Client: The target is the HPt domain-containing protein from Chitiniphilus eburneus, possibly just one domain of it: MTRILRCMRVSGRSATNRAIIPQPVASSVTGDFLQRYSEPISKPNSDGAPMPPQPIDAQVIAQEVASVDAMLAQLHVQVGMDLRTELVMAFLPLLQETLRTLPPALEAGDADQVINLSHKLKGAALQLGAERLASGCREIELAGRQGLMGHAESSFGEVRQLSLGLLSGLRAH

My starting design is a 64-residue minibinder: DEEEALEDLLDRVDFLFDVFERVMRRYKGGSPRRRERAFRYRRFMFFLIARRLLEFLRRVESSS

Predicted structure:
């Protein structure tokens, strides 16, 4: 690929946000959002505020676990070696680390950490066939690159529930 | 999009290298049999990466 083509792609990447200068996303506005998120509270909010994170259907979580199991079976056939232990041993700690460290990074407005954590989990999710998790991680990563911590927080709700479901579902095997 | 597909490939490869580092660390300094398992895993990981790279290159060259 040529340098010119890459420059055009970068320009197209930021077109949706304009060349908005990333601002410190302000501790005072976002300071409460992780506090609300840390509490499993869904306040009824009819004021036109952003919708709170919705619970994910258990069937959607089961489908995500099944997608990972299917990918592991496919890799076993393709490689001729059962890689479940090695892949799951790397994946479960990554899920736990993300669940532990991403909420404080969102609260602190630490965009670099948000990007790094979401990018790392996205790569694992893609390789293991966790497509919904990968999609959610991509949204968090893009929001972090744009400094949009509120959008990143909204996207984390789904990622959190999928991650908890995968932790439970993959340990049962 | 070719660039998105490349980014997805690189993200998958990054995870596979992390898995490999964990495998080597887990089996480092072990018996000859454990070291052989780690080297066998390395060969299979390289096969997976090469296969994904070839699939990406075919997609790019066919450029529907």

Where does it sit?

Consultant: On a mostly helical surface. The binder's first helix runs past the target's R138, its stretch from H119 to L128, and its E86, L87, M89 and A90. The second helix lies against the target's L75, V79, M81, L83 and E86. All the structures and binding changes here come from a computational model, and none is measured. Each variant is compared with the incumbent, the best design so far.

Client: Is E3Y favourable or unfavourable for binding?

Consultant: Neither; it is predicted to be neutral. The binder's position 3 has no steady target contact as glutamate or tyrosine, so the new ring seems to have nothing to engage. E3 stays.

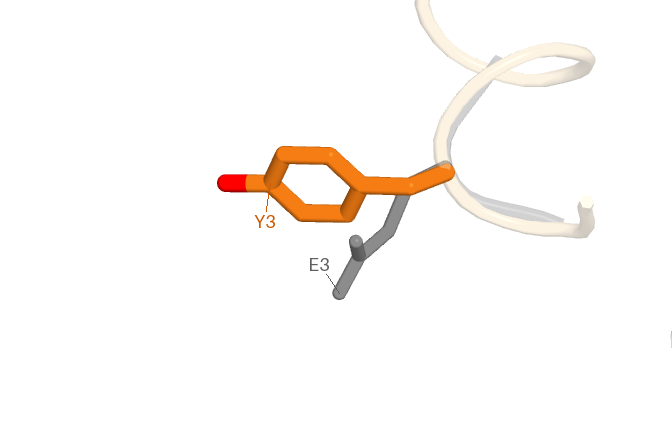
E3Y, with no target residue near enough to draw; close-ups show the old side chain in gray, the new one in orange and target residues in blue. In every panel, a dashed line is a polar contact in that particular model; a bond that most other predictions lack is treated as absent in the text.

Client: If I drop R37H from the panel, do I miss a better binder?

Consultant: No, it is expected to bind about the same. The binder's R37 forms a salt bridge with the target's E86, whereas histidine only grazes the target's M81. That particular bridge appears dispensable. The incumbent stands.

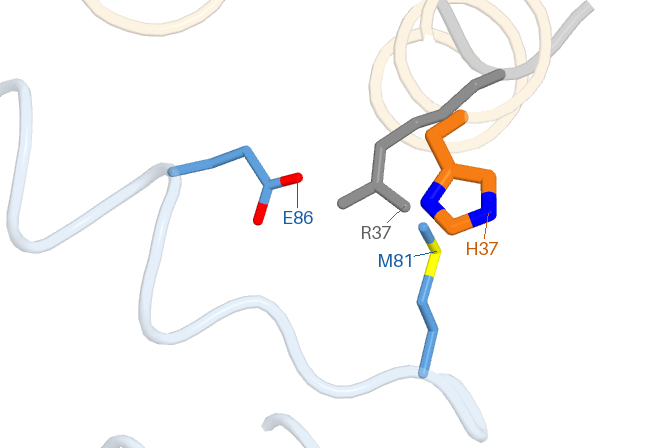
R37H with the target's M81 and E86.

Client: True or false: R26A strengthens binding.

Consultant: False; predicted binding is essentially unchanged. The binder's R26 rests against the target's M89, and the short alanine keeps no steady contact. The lost contact probably contributes little, but nothing is gained, so R26 remains.

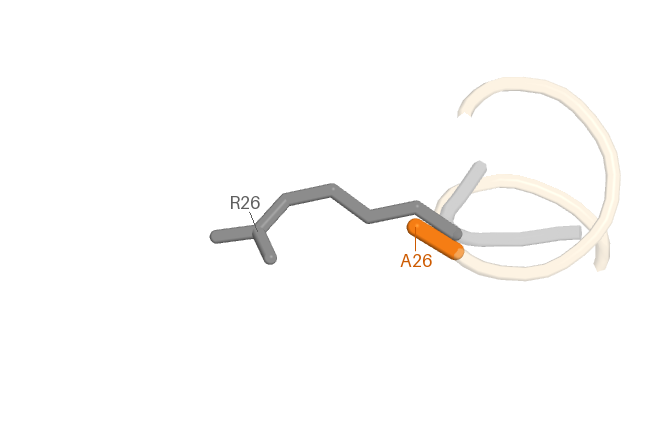
R26A, with no target residue close enough to show.

Client: Does L16H weaken or strengthen the binder's grip?

Consultant: It weakens the predicted grip sharply. The binder's L16 lies against the target's Q127, and with histidine the complex cannot be placed reliably. A polar ring may be a poor substitute for leucine's nonpolar surface here. L16 stays.

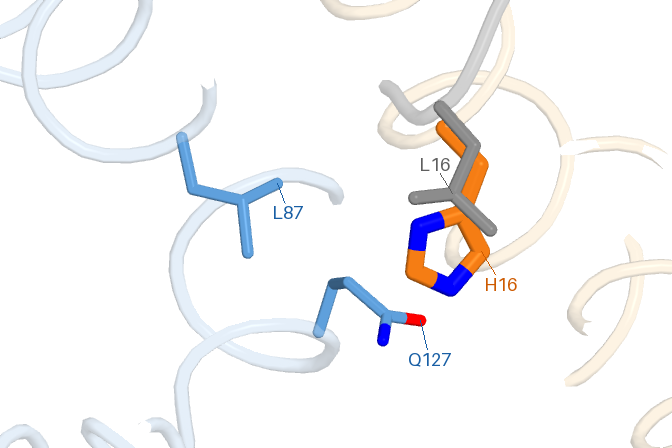
L16H beside the target's L87 and Q127.

Client: State whether V19F is favourable or unfavourable.

Consultant: Unfavourable, in the prediction. The binder's V19 nestles against the target's E86 and L87. Phenylalanine leaves the binding arrangement uncertain, so I cannot describe its contacts, though the ring may be too large for the space. Valine is kept.

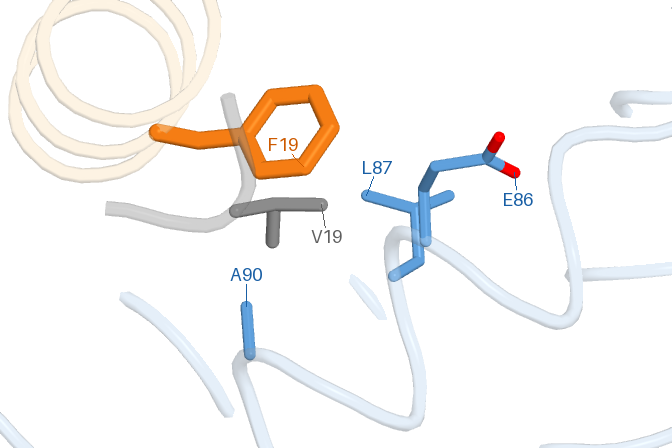
V19F with the target's E86, L87 and A90.

Client: Would leaving out F15M mean missing a better binder?

Consultant: No, drop it; predicted binding declines steeply. The binder's F15 fits among the target's A90, G123, A124, Q127 and L128, and the methionine variant has no dependable placement. The small glycine and alanines plausibly leave a hollow that a broad, rigid ring fills better than a flexible chain.

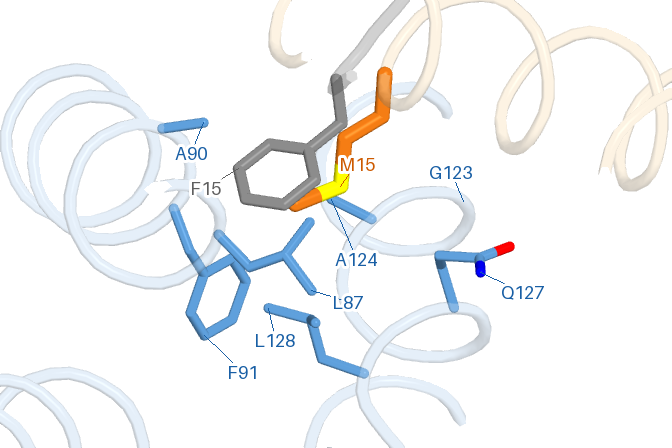
F15M amid the target's L87, A90, F91, G123, A124, Q127 and L128.

Client: True or false: E3K improves binding.

Consultant: False; computed binding hardly moves. Lysine, like glutamate, finds no steady partner on the target. Elsewhere the binder's L48 loses touch with the target's L75, at no evident cost. Position 3 seems indifferent even to charge reversal, and the incumbent is unchanged.

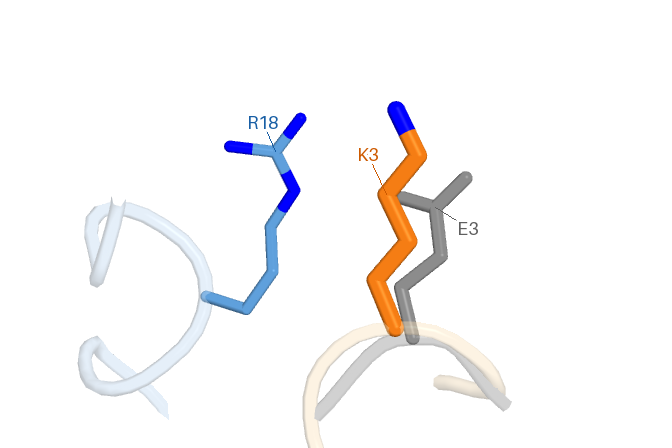
E3K with the target's R18.

Client: What does V60A do to the grip?

Consultant: It strengthens it, according to the model. Neither valine nor alanine at the binder's position 60 makes steady target contact, so the contacts don't explain the gain. Alanine generally suits a helix better than valine and might steady the second helix, but that is conjecture. This variant becomes the incumbent.

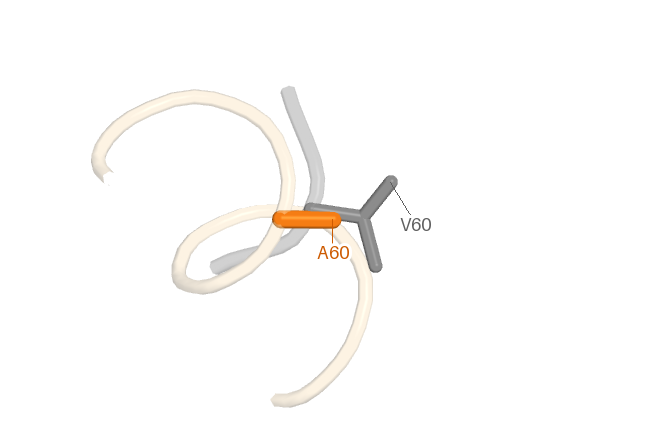
V60A, with no target residue within drawing range.

Client: Is F44L favourable or unfavourable?

Consultant: It is predicted to be unfavourable. In the incumbent, the binder's F44 meets the target's L75, V79 and L83. Leucine meets V79 and M81 instead, and the binder shifts. Its L48 trades the target's L75 for V79, and its R37 loses a hydrogen bond to the backbone of the target's D82. The cost may lie in that rearrangement. The replacement is set aside.

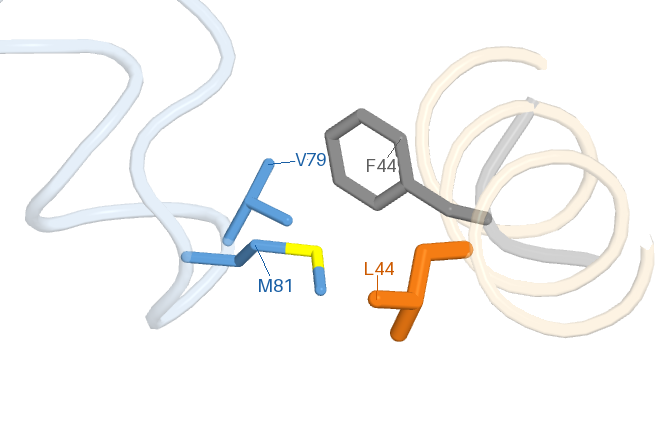
F44L with the target's V79 and M81.

Client: Suppose I drop L16T. Do I lose a better binder?

Consultant: No, it is expected to bind far more weakly. Leucine's contact with the target's Q127 again gives way to an unreliable placement. Threonine and histidine differ in shape but are both more polar than leucine, which suggests that the binder needs nonpolar bulk here, for the interface or for its own fold.

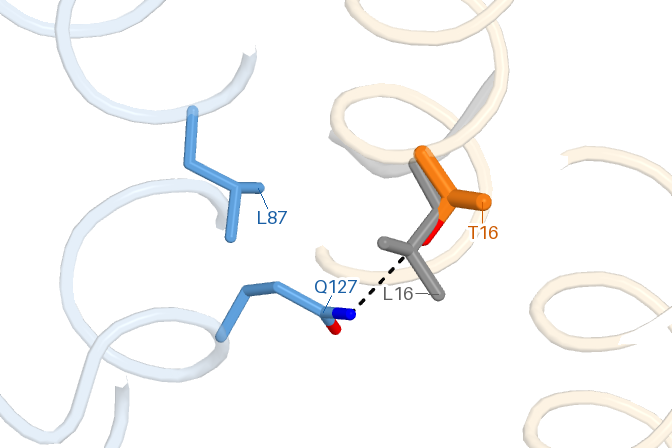
L16T beside the target's L87 and Q127.

Client: True or false: R12L strengthens binding.

Consultant: False; modelled binding gets much weaker. The binder's R12 lies along the target's L126 and Q127, and with leucine no clear arrangement emerges. Leucine keeps some hydrocarbon surface but lacks arginine's reach and polar tip, either of which could matter. R12 stays.

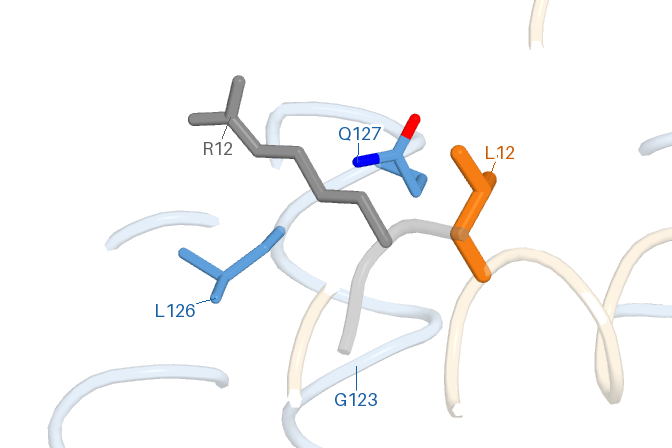
R12L with the target's G123, L126 and Q127.

Client: Does D8F loosen or tighten the grip?

Consultant: It loosens the predicted grip greatly. The binder's D8 touches the target's L126 and forms a salt bridge with its R138. The phenylalanine variant cannot be positioned with confidence. A ring might seem a good neighbour for L126, but losing the charge, adding bulk or both apparently outweigh that. D8 is retained.

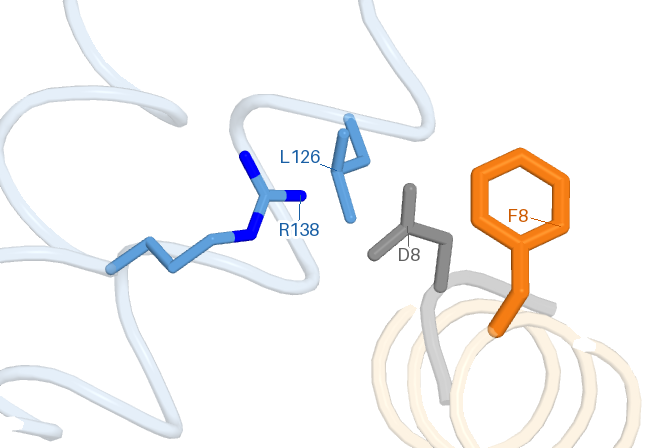
D8F with the target's L126 and R138.

Client: State whether D11E helps or hurts binding.

Consultant: It hurts, in the prediction. The binder's D11 hydrogen-bonds to the target's H119 and forms a salt bridge with K122, close to the target's like-charged E141. Glutamate keeps all that and also leans on H119, but the binder's D8 loses its bridge to the target's R138. The longer side chain may disturb the neighbouring charge pair, so D11 stays.

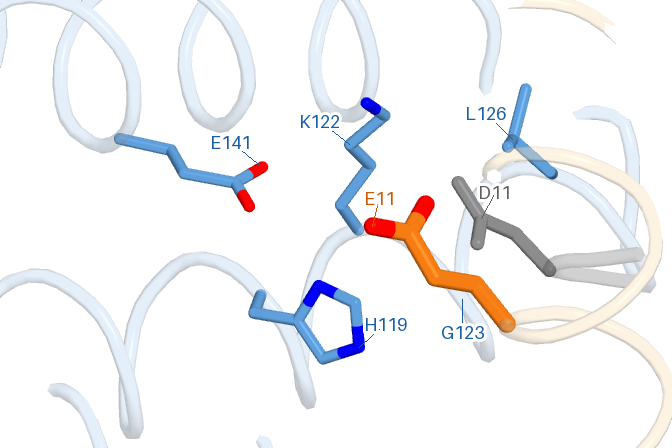
D11E among the target's H119, K122, G123, L126 and E141.

Client: Would cutting R22V from the panel cost me a better binder?

Consultant: No, cut it; predicted binding declines. The binder's R22 rests on the target's A90, and valine touches both M89 and A90, so lost packing is no explanation. Perhaps arginine's charge helps near the target's acidic E86, or valine sits less comfortably in the helix.

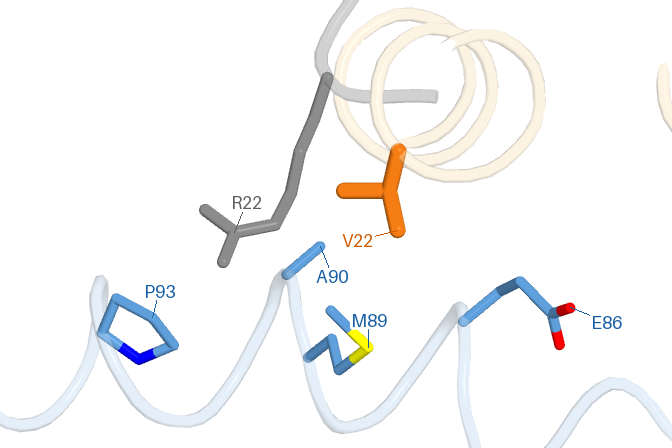
R22V with the target's E86, M89, A90 and P93.

Client: True or false: V19I improves binding.

Consultant: False; computed binding is far weaker. Valine fits against the target's E86 and L87, while isoleucine, only one carbon larger, leaves the placement in doubt. Both larger residues tried at the binder's position 19 fare poorly, which points to a tight space. V19 stays.

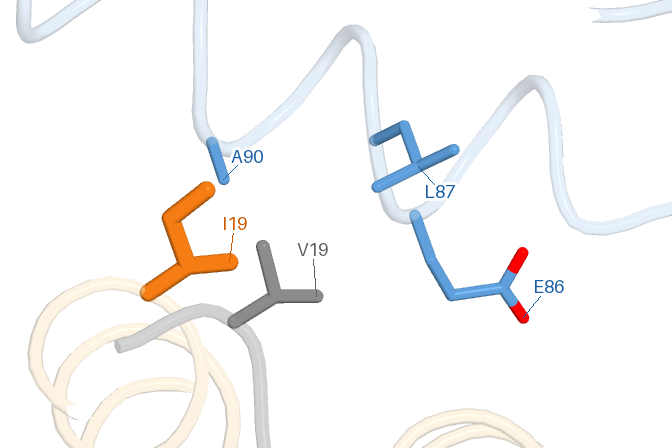
V19I with the target's E86, L87 and A90.

Client: Does R51L weaken or strengthen the grip?

Consultant: It is predicted to strengthen it. The binder's R51 hydrogen-bonds to the target's Q78, and leucine rests against that residue instead. The binder's R22 gains contact with the target's P93, F44 with M81, and L48 with V79. Meanwhile F44 leaves the target's L75, and R37 loses its bond to the backbone of the target's D82. A nonpolar residue may seat the second helix better along this largely hydrophobic stretch. R51L joins V60A in the incumbent.

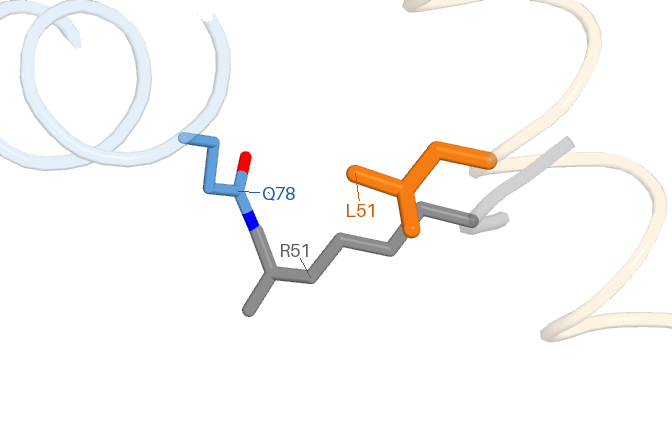
R51L with the target's Q78.

Client: Is F44G favourable or unfavourable?

Consultant: Favourable, the model says. The binder's F44 lies against the target's V79 and M81, whereas glycine only skims V79, M81 and L83. Elsewhere the binder's E4 settles against the target's R138, R26 forms a salt bridge with E86, and R52 hydrogen-bonds to Q127. The binder's R22 loses the target's P93, and R37 its bridge to E86.

Removing the side chain may let the helices settle in a way that leucine does not. Smaller is not simply better, given F44L, and that variant also lacks R51L. F44G is carried forward.

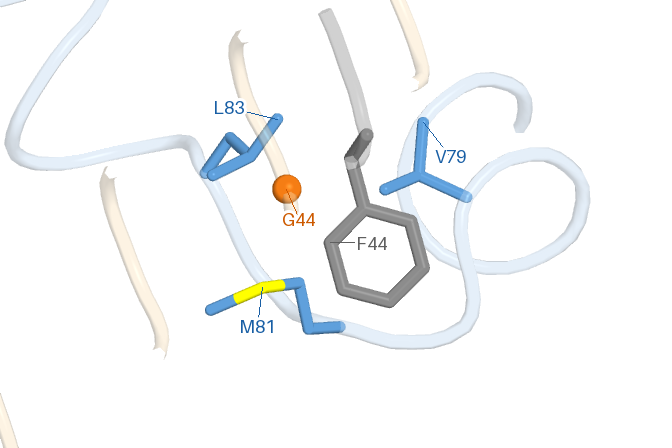
F44G with the target's V79, M81 and L83.

Client: If R12F comes off the panel, am I missing a better binder?

Consultant: No, predicted binding falls a long way. In the incumbent, the binder's R12 lies along the target's L126 and Q127 and hydrogen-bonds to Q127. Phenylalanine keeps only the packing with Q127, and the binder shifts. Its D8 and D11 lose their bridges to the target's R138 and K122, while its E4 picks up K122 and its F15 trades the target's Q127 for L94. Together with R12L, this suggests that arginine's length and polar tip help hold the first helix in register.

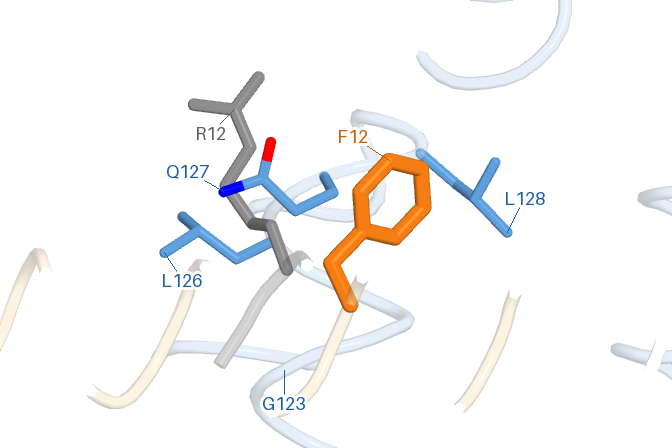
R12F with the target's G123, L126, Q127 and L128.

Client: True or false: Y41K strengthens binding.

Consultant: True, predicted binding improves. The binder's Y41 rests against the target's M81, L83 and E86. Lysine stays against E86, adds a salt bridge to it and hydrogen-bonds to the backbone of the target's D82. A flexible, positive side chain seems to suit this acidic spot better than a ring. This variant becomes the incumbent.

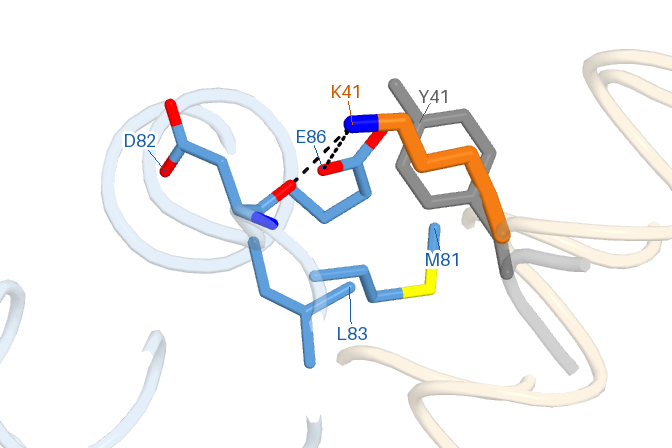
Y41K with the target's M81, D82, L83 and E86.

Client: Which design is best overall?

Consultant: That one, carrying Y41K, F44G, R51L and V60A. It has a confidently modelled interface and is predicted to bind far better than the starting design. Its sequence is: DEEEALEDLLDRVDFLFDVFERVMRRYKGGSPRRRERAFRKRRGMFFLIALRLLEFLRRAESSS

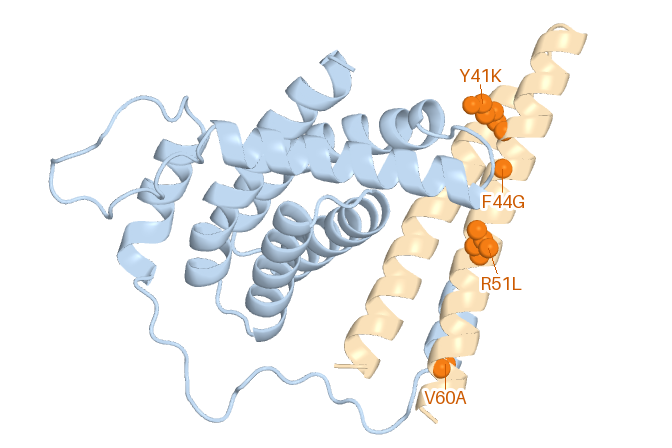
The whole final complex, with the target in pale blue, the binder in pale orange and the side chains that differ from the start as orange spheres.

Client: So what does this target want from a binder?

Consultant: On the first helix, the predictions favor keeping a close fit. The binder's aromatic F15 sits among the target's A90, F91, A124, Q127 and L128, with nonpolar L16 against Q127 and compact V19 against E86, L87 and A90. Short acids at binder positions 8 and 11 pair with the target's R138 and K122, and the binder's E4 also engages R138. Arginine is preferred at binder position 12, by the target's L126 and Q127, and at 22, by its A90.

On the second helix, they favor lysine at 41 for the target's E86 and D82 backbone, glycine at 44, leucine at 51 and alanine at 60, although the last two hold no steady target contact in the final model. The binder's M45, F47 and L48 cover the target's L83, V79 and L75, and its R52 bonds to the target's Q127, but no variant tests those positions.

Binder positions 3, 26 and 37 tolerate the replacements tried. The predictions argue against hydrophobic replacements at 8 and 12, polar ones at 16, extra bulk at 19, methionine at 15, glutamate at 11, valine at 22 and leucine at 44.